# Redesigning a nanobody against an archaeal DUF371 protein

The target is a DUF371 domain-containing protein from Archaea.

Target sequence: MEFVIHAKGHENVRALHKTTLEITKETYLTPRGDCIIGVSADKSMQDFPEEFKEKIRKSKRIIVEIEVEGIKDVVIGRGDERLILSHPTDIVIRKSDFICPRTLMIKANKGAKDINREIVEKLKNGANLTFRIIVE

Starting nanobody, numbered sequentially along the chain: QVQLQESGGGLVQAGGSLRLSCAGSGRTDSILSVAWFRQAPGKEREFVSSISPRDGITVYRDSVKGRFTIARDNAANAVYLQMNSLKPEDTAVYYCAAEDYGVDGYYWGQGTQVTVSS

Structure prediction before any mutation:
């Protein structure tokens, strides 16, 4: 089961945060937002079908594919029954086990700092981003 | 470092109202969200509500939606939880928590007791 979100880069994308990675429906980004790789997302977790939310919560393996201009990076993490999955704008991948309304998945193998730097350079130039969430 | 101090707890009859306050101090300019959690005796700590200080986006646990309102006062560097139509099931220690941009986790307050008598 998969869910696809389209977002955009931004000139202030830095992708330097060690433990988290984020996309958001919001259109602004300052250099302080160094976990954010995509803005102007067309969907949020509020748009997840309830079946998809339940699959996320129960999954031991969630795959996020990040694709920019033909270059792909992959982040793998897990769900948790305590995931809220209702934030209206933000989607956060976490290397830790921290759960808040923004959290999509935990125990991820990558934060923003770990994303392919070629992708990050393209995002700094405003390139489009595909954020594909795959469960099972 | 962020330090949080809750106030406004107390004893109230069912149907009554209380307003909790969470005052922040220290390095508060990096706060992404402020949340309220609660813990009843013998139960796990559970999410109640949150607000993002920058854009005012709020999230509520379903069981409090329409009864509780979270709001911020940037001038006072404080977040409030207005609790109306209180039920005995709302009895718990209420904790303020802040999600800091640079820290993957919450800073927690000490908690304030809310007791709703039938």
């Amino acid at each position: 089961m998969e869910f696809v979100i389209h977002a955009k880069g931004h000139e202030n994308v830095r992708a330097l945060h060690k433990t988290t990675l984020e996309i958001t429906k919001e259109t602004y980004l300052t250099p302080r937002g160094d976990c954010i790789i995509g803005v102007s997302a067309d969907k949020s977790m509020q748009d997840f079908p309830e079946e998809f939310k339940e699959k996320i919560r129960k999954s031991k393996r969630i795959i996020v594919e990040i694709e920019v201009e033909g270059i792909k990076d992959v982040v793998i993490g897990r769900g948790d029954e305590r995931l809220i999955l209702s934030h209206p704008t933000d989607i956060v991948i976490r290397k830790s086990d921290f759960i808040c309304p923004r959290t999509l998945m935990i125990k991820a193998n990558k934060g923003a700092k770990d994303i392919n730097r070629e992708i990050v350079e393209k995002l700094k130039n405003g390139a489009n981003l595909t954020f594909r969430i795959i469960v099972e | 470092q962020v330090q949080l101090q809750e106030s406004g707890g107390g004893l109230v009859q069912a149907g009554g109202s209380l307003r909790l306050s969470c005052a922040g101090s220290g390095r508060t300019d990096s706060i992404l969200s402020v949340a309220w959690f609660r813990q009843a005796p013998g139960k796990e700590r559970e999410f109640v509500s949150s607000i993002s200080p920058r854009d005012g986006i709020t999230v509520y646990r379903d069981s409090v939606k329409g009864r509780f309102t979270i709001a911020r006062d940037n001038a006072a560097n404080a977040v409030y939880l207005q609790m109306n139509s209180l039920k005995p099931e709302d009895t718990a220690v209420y904790y303020c928590a802040a999600e800091d941009y640079g820290v993957d986790g919450y800073y927690w307050g000490q908690g304030t007791q809310v007791t709703v008598s039938s």

All structures and changes in binding described here come from computation, not from experiment.

## S50->G/D55->K/D104->L

In the binder's CDR2, S50 grazes target P101, and D55 sits near the like-charged target E26. In CDR3, D104 forms a salt bridge with target R94, hydrogen-bonds to S96 and rests against T19.

With all three replaced, predicted affinity decreases. The variant has no reliable pose. Leucine can form neither the salt bridge nor the hydrogen bond, a plausible cost, though the other changes may share the blame. The starting design remains the current lead.

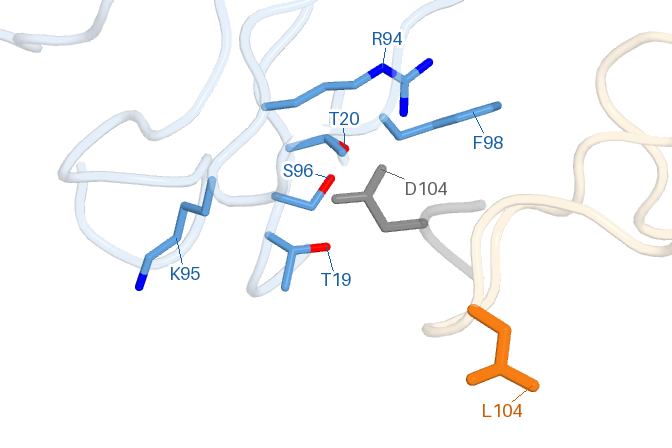
D104->L laid onto the earlier pose near target T19, R94 and S96, with the old side chain gray, the new one orange and target residues blue. The close-ups each come from a single predicted structure, whose polar contacts are dashed; the text goes by what most predictions agree on, which may be fewer bonds.

## D104->W

Here binder D104, the partner of target R94 and S96, changes alone to tryptophan.

The design ranks lower than the current lead, and its placement is uncertain. A bulky, uncharged ring probably suits this polar site less well than a carboxylate.

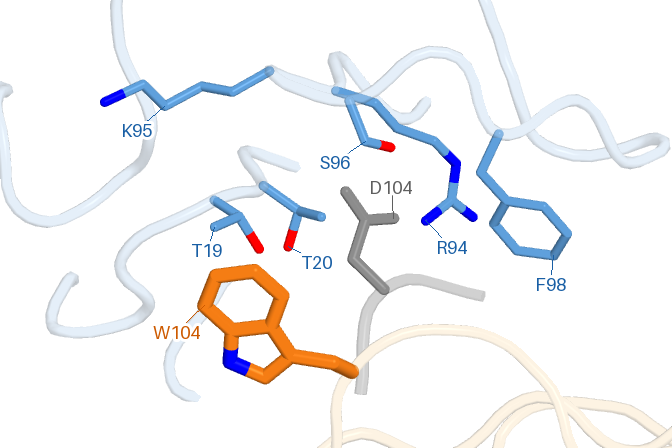
D104->W laid onto the earlier pose beside target T19, R94 and S96.

## Y101->W

Binder Y101, in CDR3, lies against target R32 and G33. It hydrogen-bonds to the backbone of R32 and, through its own backbone, to target H17.

Predicted affinity is essentially unchanged, and the change is not kept. Tryptophan still covers R32 and G33 but loses the hydrogen bonds, while binder R27 comes near the like-charged target R32. An aromatic face may matter more here than those bonds.

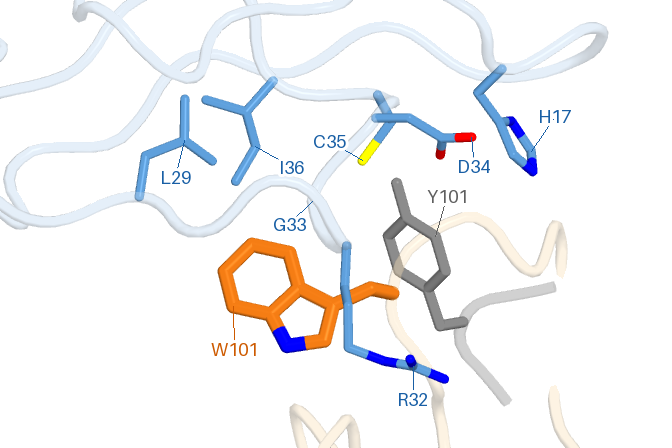
Y101->W with target H17, R32 and G33.

## E99->Y

Binder E99, also in CDR3, forms salt bridges with target R94 and R102 and contacts F98.

Tyrosine underperforms by a wide margin in silico. No dependable pose emerges, but the likely problem is that a large neutral ring replaces the negative charge between the arginines.

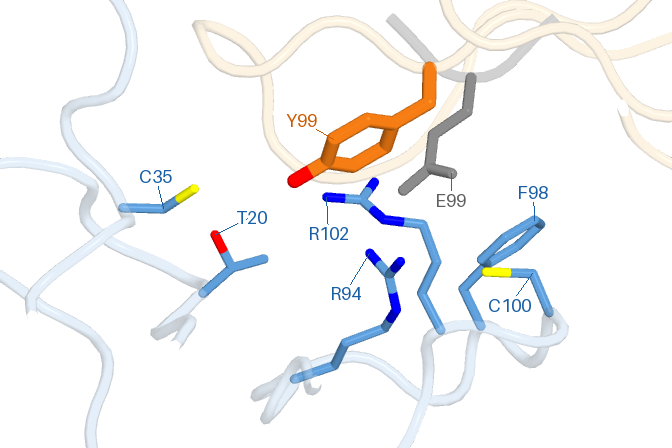
E99->Y among target R94, F98 and R102.

## R54->K/I57->L/Y106->R

In CDR2, binder R54 pairs with target E26 and both hydrogen-bonds to and leans on Y28, while binder I57 touches target P88 and T89. In CDR3, Y106 lies against target F98 and C100.

Together these changes are expected to hurt. The binding mode is unresolved. The CDR2 swaps are chemically conservative, whereas arginine puts a charge against a nonpolar patch, but this design cannot separate their effects.

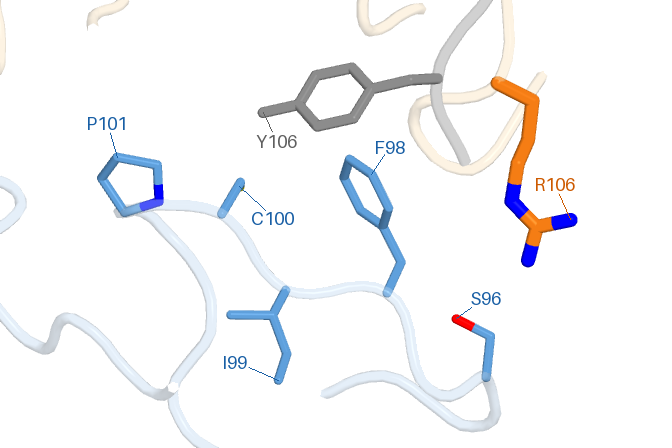
Y106->R beside target F98 and C100.

## I57->V/G102->V/G105->D

Binder I57 contacts target P88 and T89. The CDR3 glycines make only glancing contact, G102 with target H17 and G105 with F98.

The design ranks about level with the current lead, which stays. V57 retains P88 but not T89, V102 has no lasting contact, and D105 only brushes F98. Binder R54 also loses its packing against target Y28, as does binder Y101 against R32 and G33. These contacts may be dispensable, or the changes may offset one another.

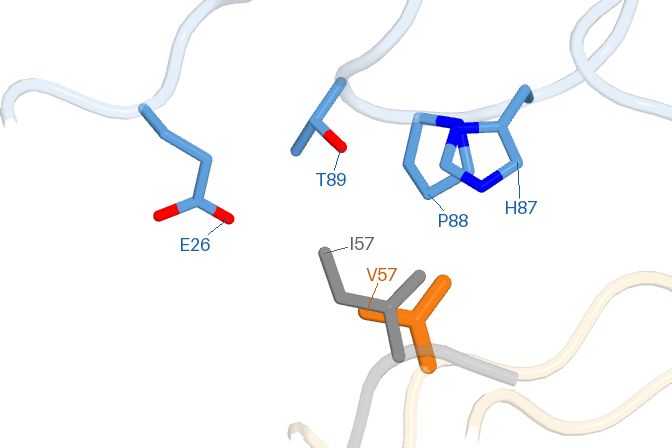
I57->V near target P88 and T89.

## V59->E

Binder V59, in CDR2, makes a nonpolar contact with target P101.

Predicted affinity is lower with glutamate. Yet E59 keeps the P101 contact and adds a hydrogen bond to target S86, and binder W108 now meets target F98. The contacts do not explain the loss. One possibility is that stripping water from a charged group beside proline costs more than the new bond returns.

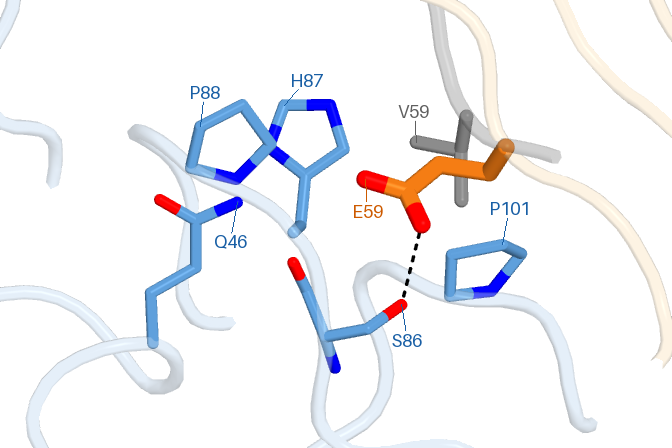
V59->E with target S86 and P101.

## Y101->K

Lysine replaces binder Y101, which covers target R32 and G33 and hydrogen-bonds to H17 and R32.

The variant ranks lower and cannot be positioned with confidence. Since tryptophan is tolerated here, the likely causes are the missing ring and a positive charge near target R32.

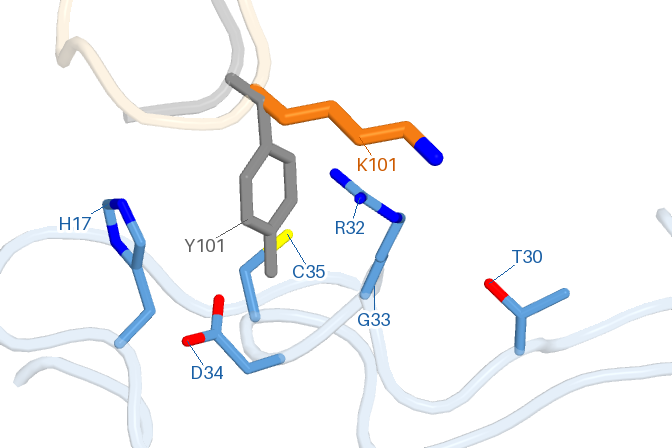
Y101->K near target H17, R32 and G33.

## G105->W

Binder G105 has no side chain and only skims target F98.

Adding tryptophan is expected to hurt. The pose is uncertain, so there is no evidence of stacking with F98. Aspartate is tolerated here alongside other changes, which points to bulk as the problem more than a strict need for glycine.

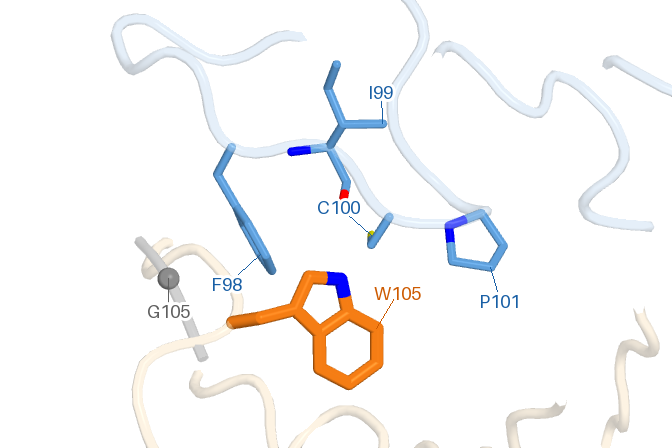
G105->W laid onto the earlier pose next to target F98.

## S30->G/L32->G/R54->Y

In CDR1, binder S30 lightly touches target R32, and binder L32 does the same with target R102. Binder R54 holds the salt bridge to target E26 and contacts Y28.

Predicted affinity decreases sharply, and no clear binding mode remains. Tyrosine cannot supply the salt bridge, and the glycines may loosen CDR1. Either could contribute.

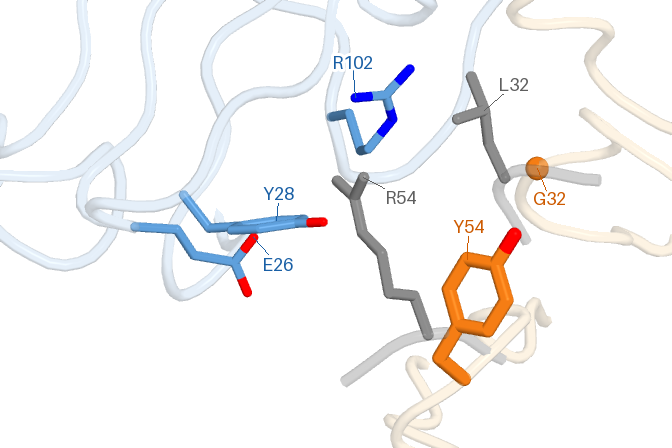
R54->Y and L32->G with target E26, Y28 and R102.

## D29->W/D104->Q/Y106->W

Binder D29, in CDR1, just reaches target R32. Binder D104 bonds to target R94 and S96, and Y106 sits against target F98 and C100.

This combination ranks far lower, with no trustworthy pose. Glutamine can hydrogen-bond but has no charge to offer R94, consistent with the earlier losses at position 104. The tryptophans may also crowd the interface, so no single change can be blamed.

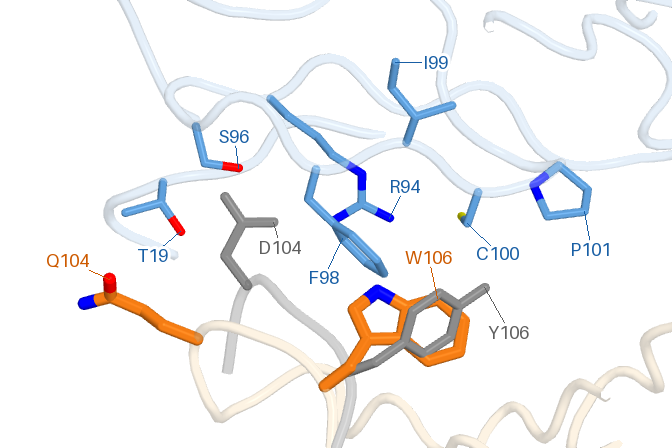
D104->Q and Y106->W laid onto the earlier pose near target R94, S96, F98 and C100.

## Y106->R

Binder Y106, the neighbor of target F98 and C100, now changes to arginine by itself.

It underperforms the current lead in silico, again without a settled pose. This change alone is therefore enough to lower predicted affinity, probably because the patch prefers a neutral ring to a positive charge.

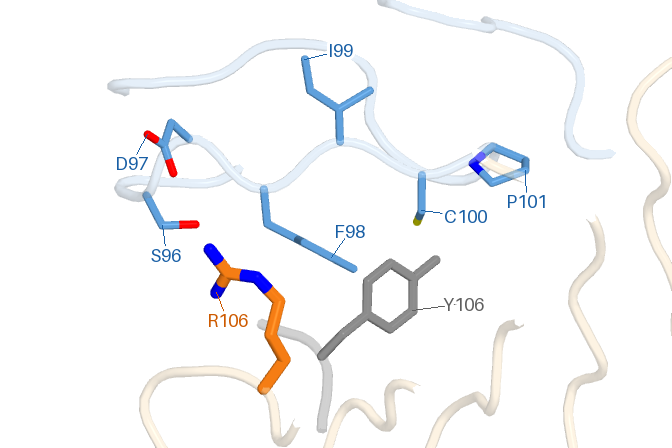
Y106->R by target F98, C100 and P101.

## E99->D

Aspartate shortens binder E99, which bridges target R94 and R102 and touches F98, by one methylene group.

Predicted affinity is lower, though the drop is smaller than with tyrosine. With the pose unresolved, the reason is an inference: charge helps, but glutamate's reach seems necessary too.

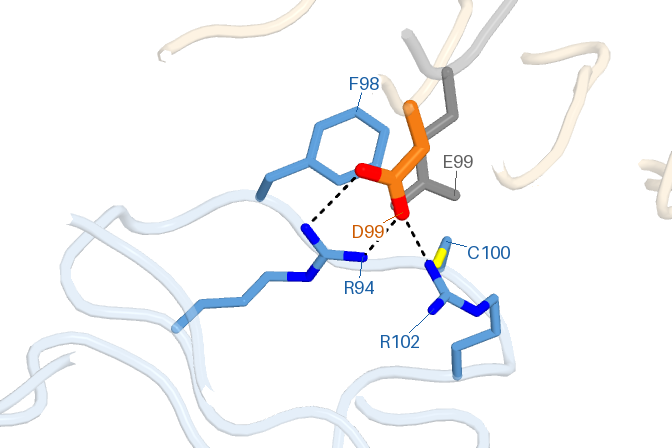
E99->D with target R94, F98 and R102.

## S52->E

Binder S52, in CDR2, has no consistent contact with the target.

With glutamate, predicted affinity increases greatly, and this design becomes the current lead. E52 hydrogen-bonds to target H87, despite lying near the like-charged target D90. Binder I57 and V59 now also contact H87, although I57 leaves T89, and binder D104 settles against target S96. The longer side chain probably reaches a partner that serine cannot, anchoring CDR2 around the histidine.

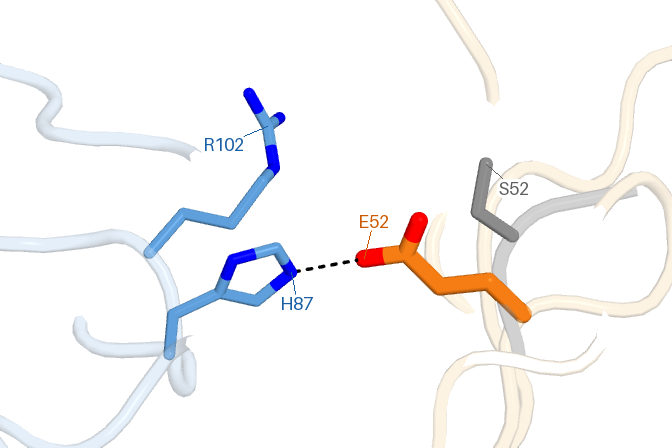
S52->E with target H87 and R102.

## L32->F/S33->A/D55->N

On the lead carrying E52, binder L32 grazes target R102, binder S33 makes no steady contact, and binder D55 sits near the negative target E26.

The design ranks higher and becomes the current lead. F32 rests against R102, while A33 and N55 have no persistent target contacts. Binder E99 loses its salt bridge to target R94. An aromatic ring is a good partner for arginine, and neutral asparagine removes a likely repulsion, but the gain belongs to the three changes as a group.

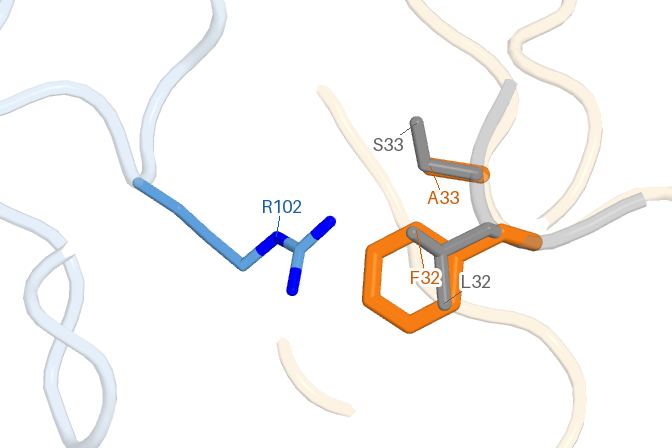
L32->F and S33->A near target R102.

## D104->E

In the current lead, binder D104 forms a salt bridge with target R94, hydrogen-bonds to S96, and lies against S96 and F98.

Glutamate outperforms aspartate in silico and is kept. It preserves the salt bridge, the S96 hydrogen bond and the F98 contact, adds a hydrogen bond to target T19, and nestles against T20 and R94. Unlike leucine, tryptophan and glutamine, it retains the negative charge, and its extra length probably fills the site better.

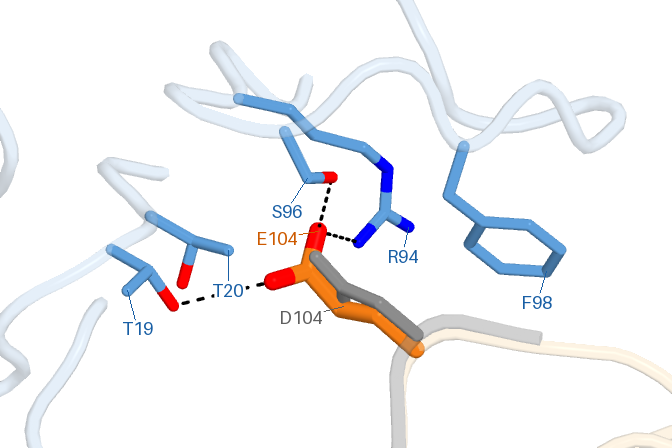
D104->E among target T19, T20, R94, S96 and F98.

## The final design and what this target wants

The best design overall carries L32->F/S33->A/S52->E/D55->N/D104->E. Its predicted affinity is far higher than that of the starting nanobody, and its interface is modelled with confidence.

Final sequence: QVQLQESGGGLVQAGGSLRLSCAGSGRTDSIFAVAWFRQAPGKEREFVSSIEPRNGITVYRDSVKGRFTIARDNAANAVYLQMNSLKPEDTAVYYCAAEDYGVEGYYWGQGTQVTVSS

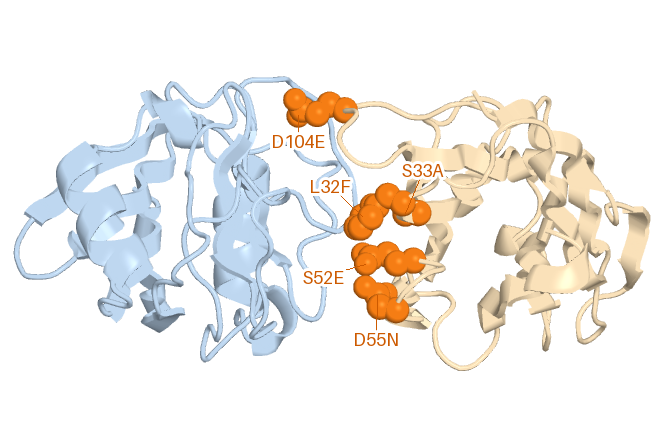
The final complex, with the target pale blue, the binder pale orange and the side chains that differ from the start as orange spheres.

The predictions favor glutamate at three binder positions: 52 to hydrogen-bond with target H87, 99 to pair with target R102, and 104 to engage target R94, T19 and S96. Reach appears to matter along with charge, since glutamate ranks above aspartate at both 99 and 104.

Around these, the predictions favor nonpolar and aromatic side chains. Binder framework F47 meets target I84 and P101, I57 and V59 flank target H87, and Y106 covers target F98. Binder F32 against target R102 and a neutral residue at 55 are supported only as part of a group. An aromatic residue is preferred to lysine at 101, although neither Y101 nor R54 is among the final design's main contacts.

The predictions argue against removing the charge at binder position 99 or 104, putting a positive charge at 101 or 106, and adding a large ring at 105. Nor is acid favored everywhere: glutamate at 59 lowers predicted affinity despite a new hydrogen bond, and binder framework D62 ends up near the like-charged target E50, a possible repulsion that remains untested.